Side-chain swaps in an antibody Fv against a glyoxalase

The target was a glyoxalase from Bacilli, with this sequence: MAFTKSIGLMLYVDDVQAEKNFWSAAGFVIVNESEMMGFDTFDMKPHAESTVTITVFAKEFIAQVSPEVLSNVPSVLFEVEEIEALQARISELTETCSPIAETPFKTFHFASPSGIYFAVKGL

The starting Fv, numbered sequentially along each chain, was: VH: EVQLVESGGGLVQPGGSLRLSCATSGFTFSNSWMSWVRQAPGKGLVWIGEVNPSGSIKNYTPSLKDQFTISRDNAKNTLYLQMNSLRAEDTAVYYCTRMPRFDPYNKEFEEAYWGQGTLVTVSS VL: DIQMTQSPSSLSASVGDRVTITCRASQDISKLLNWYQQKPGKAPKLLIYYADKLESGVPSRFSGSGSGTDFTFTISSLQPEDIATYYCQQGYRGRYTFGQGTKLEIK

Co-folded model of the target and the binder:
């Protein structure tokens, strides 16, 4: 049996709207916005053609219906072509955005409104 | 077709022990939380407890936790209930069930499944 | 422990009648309440989940409503095959308790 190319990741956050606004401003593609049982949810992709989808749920919803997964937090590394431009953009969205480290390759990290940290590397 | 088939019920004396089995098929047992529920004759439903897919997390109705132990064998697709120190009030039909639970990966509640139950009678 | 209290304990109604059963939780359970039908000699069958969602294959004459502590189950037009005992069940944060049941008879 072989896995497909698709990967789904789950992100559990306190404020779904704040998360959506952040990722949209950072350049993510927001897809599949909906409501589940009275709670907002959305999917997002780093690129329109990506086979990786991140689904964002409210922590409050997950705590009620599936508390056993609430502590799962993905560790994610994104790639970008213009890392300096992205770092400058994200530094305006959050004070958690680090400077670019140069070795062994260019990287920086930041936290979303959820407080979860993400890393970026340059190509 | 989904099937849940309980077995191991019967007559047992007060103070005795009994182990119930629930053989399952037609769904992915190893990915499911599973529960036991009982119903005394002419009475309502009482949730006994549950076990997570790996068997590492078990939750019980507090008044029953010292008397009952839930376990599972994923290789055999089988759920178990160990019952100890049985008393007359433990006389009931015992059901194996998968309760509705939200699946964040499929973004929906799982379908509920119930066996037909097995009768345990605790009597001298 | 969350206590679930159903009302009434039993009722009789005629074919075609609207039937209403209520369920009260001892604390706020949001919408994490299910409704089951149990026919004599049979296992329970889930009809309604998350207070107001119809399980697959369940006739549309069945419905549920409510949030918090007060919940209602309705049969819009009673059919002969609806003779059963009905149970509410809360599933708040992975703990489960059932109401005492409502026995429905057709007169």
């Amino acid at each position: 049996m072989a896995f497909t190319k698709s990967i789904g990741l789950m992100l559990y956050v306190d404020d779904v709207q704040a998360e959506k606004n952040f990722w949209s401003a950072a350049g993510f593609v927001i897809v599949n916005e909906s409501e589940m049982m009275g709670f907002d949810t959305f999917d997002m992709k780093p690129h329109a053609e990506s086979t990786v989808t991140i689904t964002v749920f409210a922590k409050e919803f997950i705590a009620q219906v599936s508390p056993e997964v609430l502590s799962n937090v993905p560790s994610v590394l994104f790639e970008v072509e213009e890392i300096e431009a992205l770092q400058a953009r994200i530094s305006e969205l959050t004070e958690t955005c680090s400077p670019i480290a140069e070795t062994p390759f260019k990287t920086f990290h930041f936290a979303s409104p959820s407080g979860i940290y993400f890393a970026v590397k340059g190509l | 077709e989904v099937q849940l088939v309980e077995s191991g019920g019967g007559l047992v004396q007060p103070g005795g022990s009994l182990r119930l089995s629930c053989a399952t098929s037609g769904f992915t047992f190893s990915n499911s939380w599973m529960s036991w529920v009982r119903q005394a004759p002419g009475k309502g439903l009482v949730w006994i407890g549950e076990v997570n897919p790996s068997g590492s997390i078990k939750n019980y109705t507090p008044s029953l936790k010292d008397q009952f132990t839930i376990s599972r064998d994923n290789a055999k697709n089988t759920l178990y209930l160990q019952m100890n120190s049985l008393r007359a009030e433990d006389t009931a039909v015992y059901y194996c069930t998968r309760m509705p639970r939200f699946d964040p990966y499929n973004k929906e509640f799982e379908e509920a499944y119930w066996g037909q139950g097995t009768l345990v009678t605790v009597s001298s | 422990d969350i206590q679930m209290t159903q009302s009434p304990s039993s009722l009789s109604a005629s074919v075609g009648d609207r039937v209403t059963i209520t369920c009260r939780a001892s604390q706020d359970i949001s919408k994490l309440l299910n409704w089951y039908q149990q026919k004599p000699g049979k296992a329970p069958k889930l009809l309604i989940y998350y207070a107001d969602k119809l399980e697959s294959g369940v006739p549309s004459r069945f419905s549920g409503s409510g949030s918090g502590t007060d919940f209602t189950f309705t049969i819009s037009s009673l059919q002969p095959e609806d003779i059963a005992t009905y149970y509410c069940q809360q599933g708040y944060r992975g703990r489960y308790t059932f109401g005492q049941g409502t026995k429905l008879e057709i007169k």

All structures and binding effects here were computed rather than measured, and they may be mistaken.

The first variant combined VH W33R and R101E with VL R93N. The starting design had no reliable placement on the target, so the old residues had no assignable contacts. Relative to the start, this variant was predicted to reduce binding. It had no reliable placement either, leaving no way to tell whether the lost indole or the rearranged charges mattered.

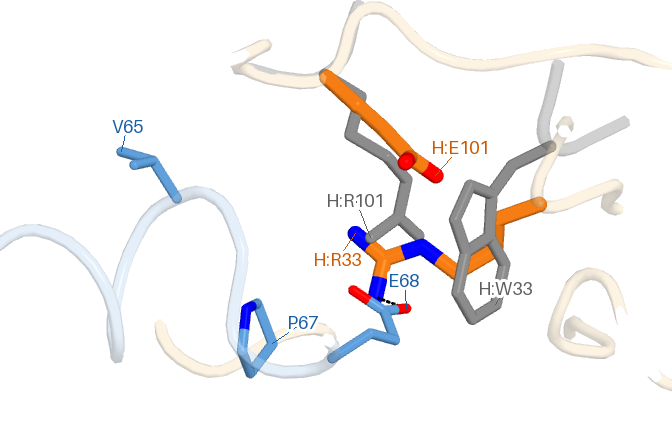
VH W33R and R101E near target Val65, Pro67 and Glu68, with old side chains gray, new ones orange and target residues blue. Here and below, any dashes link polar atoms that lie close in one sampled model; the text counts only contacts that most of the models share.

Next came VH F102L with VL L32F and Y92D, again at positions with unknown partners. These swaps lowered the computed affinity. Two aromatic rings had left the CDR3 loops and one had entered CDR-L1, but no dependable pose emerged to explain the result.

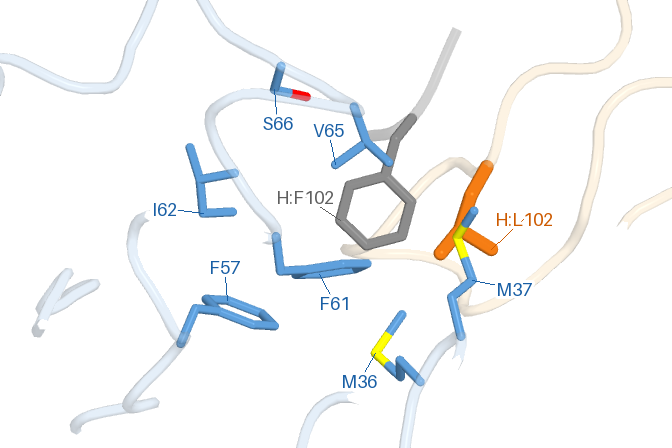
VH F102L among target Met36, Phe57, Phe61 and Val65.

VH Y105N and F109L were then combined with VL Y92D, replacing three CDR3 aromatics whose contacts were likewise undefined. The predicted effect was weaker binding. The pose stayed uncertain, so the loss of nonpolar surface was only a possible cause.

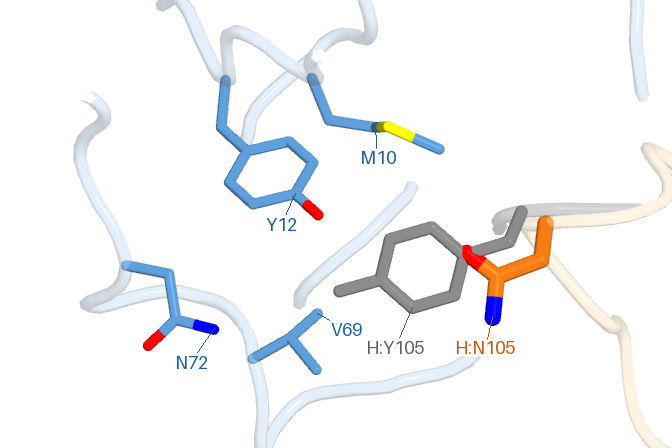
VH Y105N near target Met10, Tyr12 and Val69.

Still on the starting design, with no contacts to go by, VH F102L was joined by VL S30I and Y50F. Compared with the start, this variant reduced modelled binding. Making the two VL positions more hydrophobic did not settle the Fv on the target in this combination, and the starting design was kept.

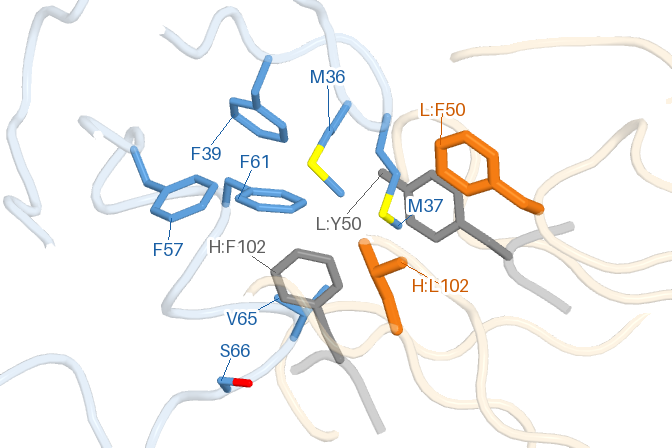
VH F102L and VL Y50F with target Met36, Met37, Phe57 and Phe61.

The following variant carried VH D103E and Y105F in CDR-H3 and VL Y50L in CDR-L2, none with established partners. These swaps raised the predicted affinity, and all three were carried forward in the best design so far. There was now a credible pose, with VH Phe105 against target Met10 and VL Leu50 against target Met37, while VH Glu103 made no consistent contact. Two tyrosines had become purely nonpolar residues beside methionines, which plausibly suited those greasy, flexible side chains, although this comparison could not apportion the credit.

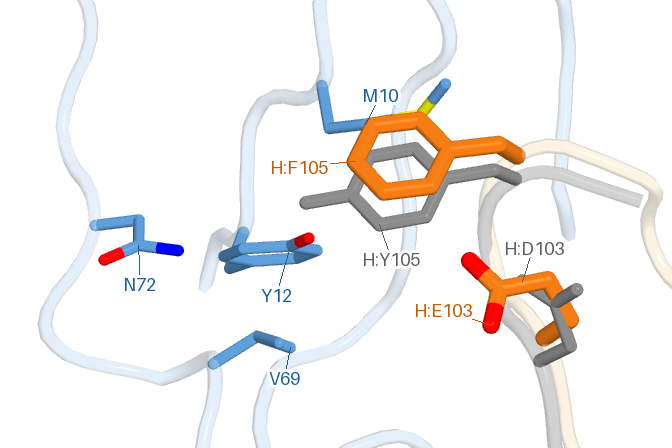
VH Y105F and D103E near target Met10, Tyr12, Val69 and Asn72.

On that background came VH F102K with VL L32H and Y92S. VH Phe102 had nestled among target Met36, Phe57, Phe61 and Val65, with a backbone hydrogen bond to Ser66. VL Leu32 had touched target Met37, Gln64 and Val65, and VL Tyr92 had leaned on Gln64. The modelled effect was much weaker binding, and the pose became uncertain. Putting a charged lysine into a hydrophobic cluster was a likely cost, though both VL swaps could also have removed useful packing.

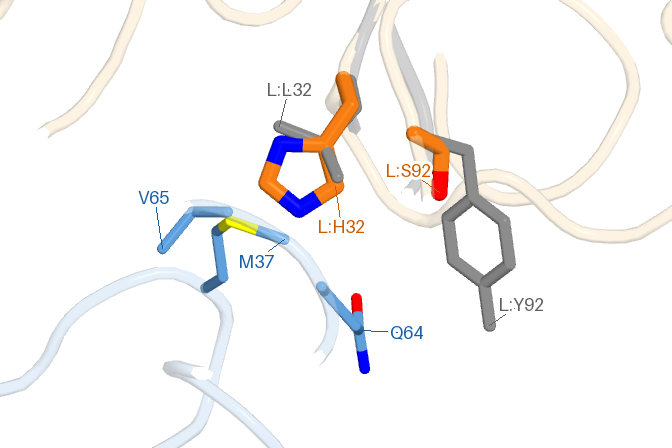
VL L32H and Y92S, laid onto the earlier design's pose, beside target Met37, Gln64 and Val65.

The single swap VL L50Y restored the original tyrosine where leucine had rested on target Met37. Relative to the best design so far, it was predicted to reduce binding sharply. The Fv no longer had a defined placement, which showed that the two accepted VH swaps could not sustain the pose by themselves. The space beside the methionine probably accommodated a compact aliphatic group better than a long phenolic ring.

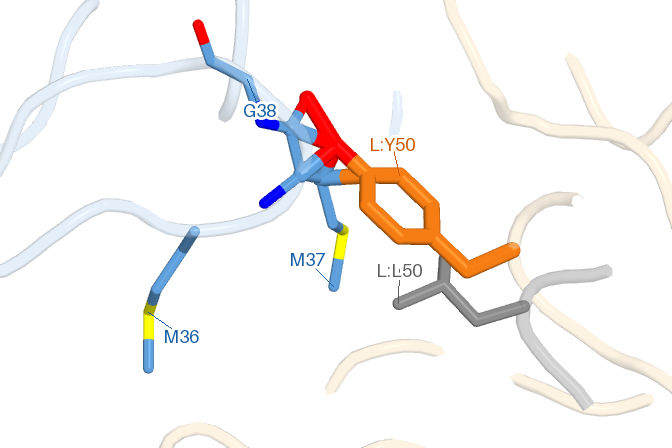
VL L50Y beside target Met36, Met37 and Gly38.

Another variant combined VH R101E with VL S30D and Y92F. VH Arg101 had formed a salt bridge with target Glu68, VL Ser30 had grazed target Met37 and Gln64, and VL Tyr92 had lain against that glutamine. Together the swaps lowered the computed affinity greatly and left no trustworthy pose. Glutamate facing Glu68 would turn an attraction into a repulsion, and aspartate might sit poorly beside Met37, but neither explanation was tested alone.

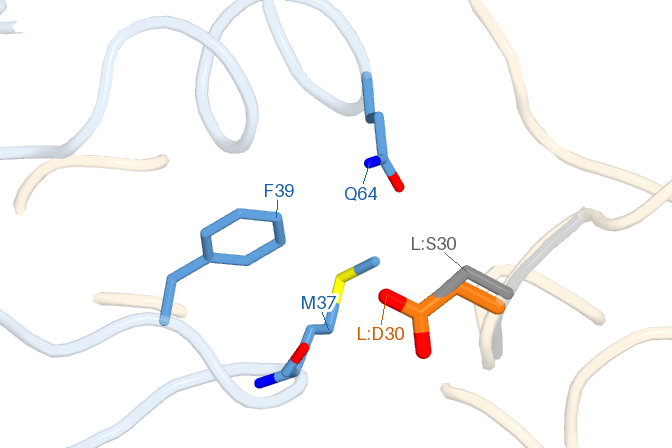
VL S30D, laid onto the earlier design's pose, near target Met37, Phe39 and Gln64.

VL S30N changed only the CDR-L1 serine that had brushed target Met37 and Gln64. The predicted effect was much stronger binding, and this became the best design so far. VL Asn30 now lay properly against Met37. Its extra reach probably closed a gap while keeping the position neutral and polar, a reasonable match for a spot between a methionine and a glutamine.

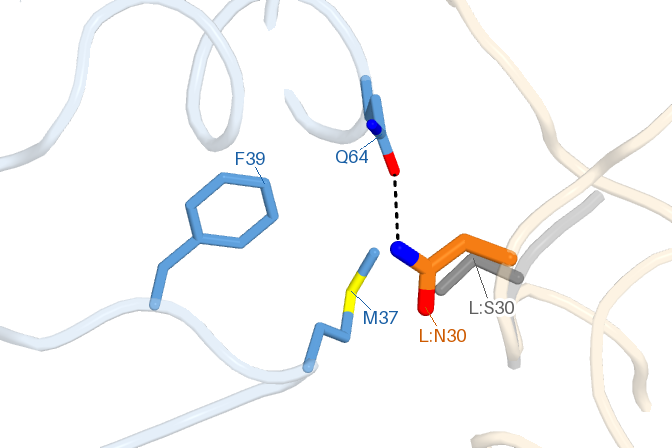
VL S30N near target Met37, Phe39 and Gln64.

With VL Asn30 in place, VH P104F and F109W were tried with VL L50Y. VH Pro104 had contacted target Phe57, VH Phe109 had skimmed target Met36 and Val65, and VL Leu50 had spanned target Met36 and Met37. Against the best design so far, the variant reduced modelled binding severely, and its placement was unresolved. All three side chains had grown, so crowding was plausible, but the tyrosine might have accounted for the loss unaided.

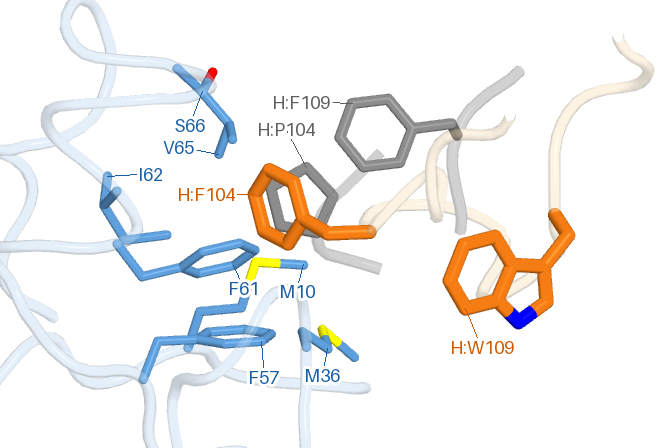
VH P104F and F109W among target Met10, Met36, Phe57 and Val65.

VL L50Y was then made alone on this background, replacing the leucine that touched target Met36 and Met37. It lowered the predicted affinity steeply, and again no reliable pose remained. The gain from VL Asn30 evidently could not offset what appeared to be a poor fit of tyrosine against the methionine pair.

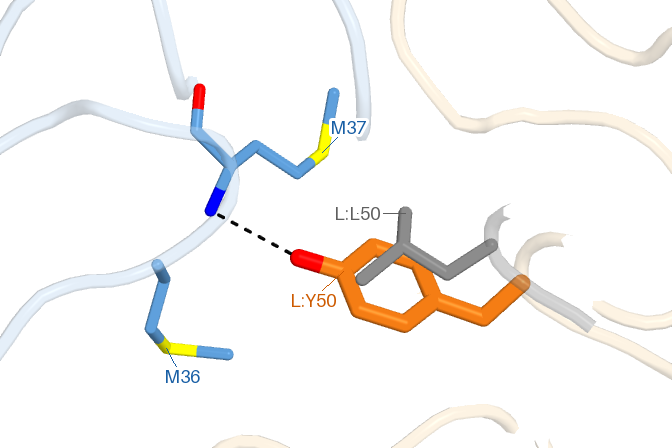
VL L50Y beside target Met36 and Met37.

The next variant brought together VH F102Y and F109L and VL L50I. VH Phe102 had occupied the cluster of target Met36, Phe57, Phe61 and Val65, with VH Phe109 at its fringe and VL Leu50 on the methionine pair. The computed effect was far weaker binding, without a dependable pose. Burying a new hydroxyl at VH 102 could have been costly, though its effect could not be separated from those of the other swaps.

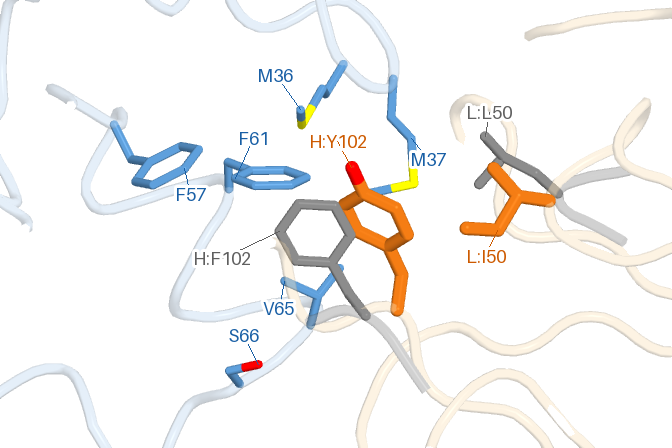
VH F102Y and VL L50I with target Met36, Met37, Phe57, Phe61 and Val65.

VH F109L was also combined with VL R93K and G94R in CDR-L3. VL Arg93 had made a salt bridge to target Glu60, touched Ala63 and shared a main-chain hydrogen bond with Gln64. VL Gly94 had only brushed target Gln64 and Pro67, as VH Phe109 had Met36 and Val65. Relative to the best design so far, this variant was predicted to reduce binding.

VL Arg94 reached target Pro67 and paired with Glu68, and VH Pro104 picked up target Ile62. However, VL Lys93 kept only the main-chain bond and VH Leu109 had no stable contact, while VH Phe102 lost target Phe57 and VL Leu50 lost target Met37. The new salt bridge apparently did not repay the loss of the old one and the looser hydrophobic packing.

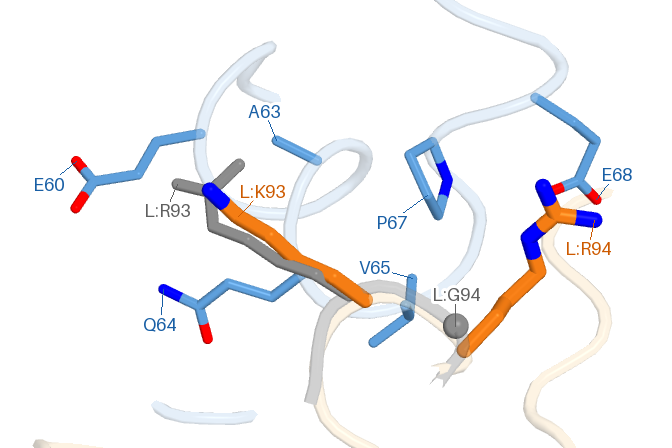
VL R93K and G94R near target Glu60, Ala63, Gln64, Pro67 and Glu68.

VH F102L was next tried with VL L32Y and Y92R. VH Phe102 had filled the target's hydrophobic cluster, VL Leu32 had touched target Met37, Gln64 and Val65, and VL Tyr92 had rested on Gln64. The swaps lowered the predicted affinity drastically, and no clear placement survived. Leucine may have underfilled the cluster while tyrosine crowded Met37, but the individual costs were unknown.

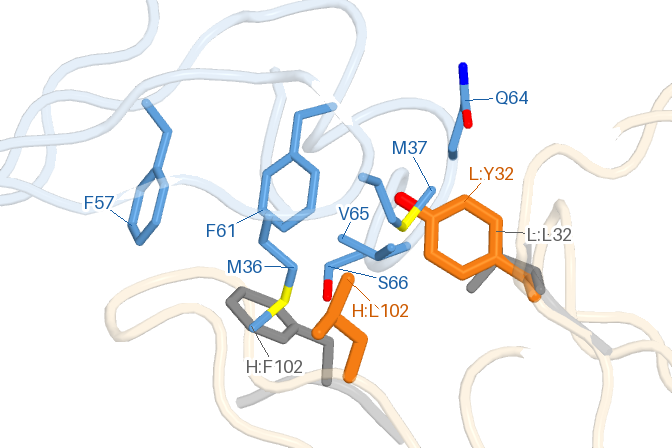
VH F102L and VL L32Y, laid onto the earlier design's pose, among target Met36, Met37, Phe57, Phe61, Gln64 and Val65.

Then came VH P100I and K107R with the reversion VL N30S. VH Pro100 had no persistent partner, VH Lys107 had paired with target Asp43 while lying against Phe57, and VL Asn30 had contacted target Met37. The modelled effect was much weaker binding, with the pose undetermined. Giving up the asparagine probably contributed. The broader arginine head group or a change in loop shape without the proline might have added to the loss.

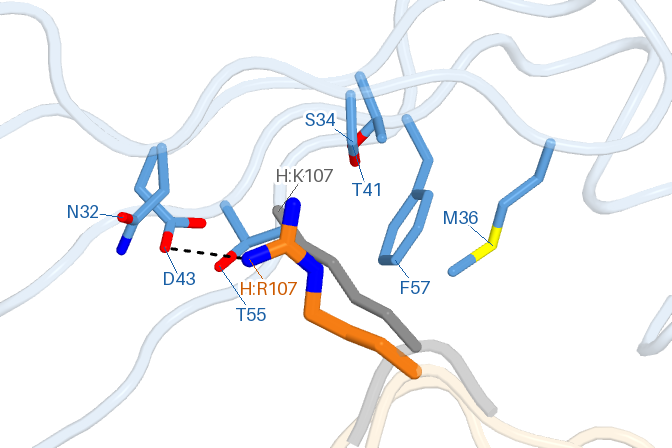
VH K107R near target Asn32, Thr41, Asp43 and Phe57.

Another variant joined VH R101K and P104L with VL L50I. VH Arg101 had paired with target Glu68, VH Pro104 had touched target Phe57, and VL Leu50 had covered target Met36 and Met37. Relative to the best design so far, it improved predicted binding, and all three swaps were kept.

VH Leu104 now reached target Met10 and Val69 as well as Phe57. Elsewhere, VH Ile57 gained target Glu68, VH Lys107 gained target Thr41 and VH Phe109 gained target Met37. In exchange, VH Lys101 had no lasting partner, VL Ile50 merely grazed target Met36, and VH Phe102 lost its backbone bond to target Ser66. The broader packing probably outweighed those losses, though no swap was isolated.

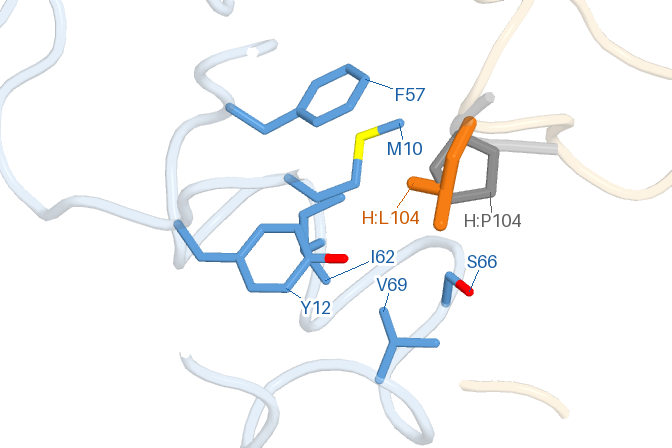
VH P104L among target Met10, Phe57, Ile62 and Val69.

VL L32G removed the side chain that had lain against target Met37, Gln64 and Val65. It lowered the computed affinity greatly. VL Gly32 only skimmed Met37, and although VL Tyr92 picked up that methionine, VL Asn30 traded it for target Phe39 and lost a hydrogen bond to Gln64. VH Leu104 also lost target Val69. The leucine at VL 32 had probably both filled space and held its neighbours in register.

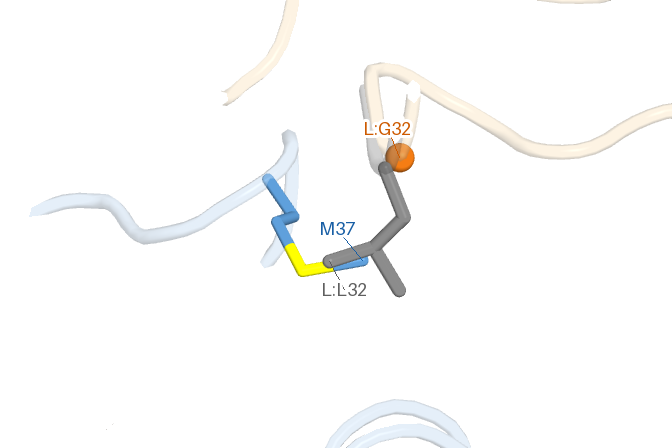
VL L32G beside target Met37, with the old binder laid onto the new pose.

The best design overall carried VH R101K, D103E, P104L and Y105F with VL S30N and Y50I. It was predicted to bind far better than the start, with moderate confidence in its interface. Its sequence was: VH: EVQLVESGGGLVQPGGSLRLSCATSGFTFSNSWMSWVRQAPGKGLVWIGEVNPSGSIKNYTPSLKDQFTISRDNAKNTLYLQMNSLRAEDTAVYYCTRMPKFELFNKEFEEAYWGQGTLVTVSS VL: DIQMTQSPSSLSASVGDRVTITCRASQDINKLLNWYQQKPGKAPKLLIYIADKLESGVPSRFSGSGSGTDFTFTISSLQPEDIATYYCQQGYRGRYTFGQGTKLEIK

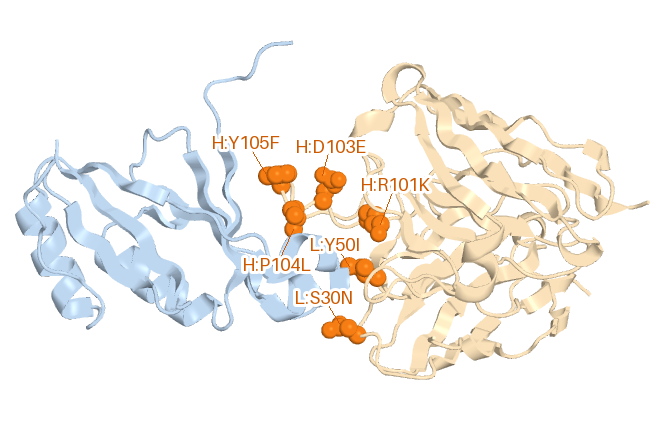
The final complex, with the target pale blue, the binder pale orange and the side chains that differ from the start as orange spheres.

The predictions favored a nonpolar CDR-H3 core: VH Phe102 among target Met36, Phe57, Phe61 and Val65, VH Leu104 and Phe105 on target Met10, and VH Phe109 on target Met36, Met37 and Val65. Around the methionine pair they favored leucine at VL 32, a neutral amide at VL 30 and a compact aliphatic residue at VL 50. At the rim, the favored design kept VH Lys107 paired with target Asp43, VH Trp33 and Ile57 against target Glu68, and VL Tyr92 and Arg93 on target Gln64.

The clearest things to avoid, each predicted from a single swap, were tyrosine at VL 50 and glycine at VL 32. Every variant that replaced VH Phe102, VH Phe109 or VL Tyr92, or put glutamate at VH 101, was also predicted to bind more weakly, though always in company with other swaps.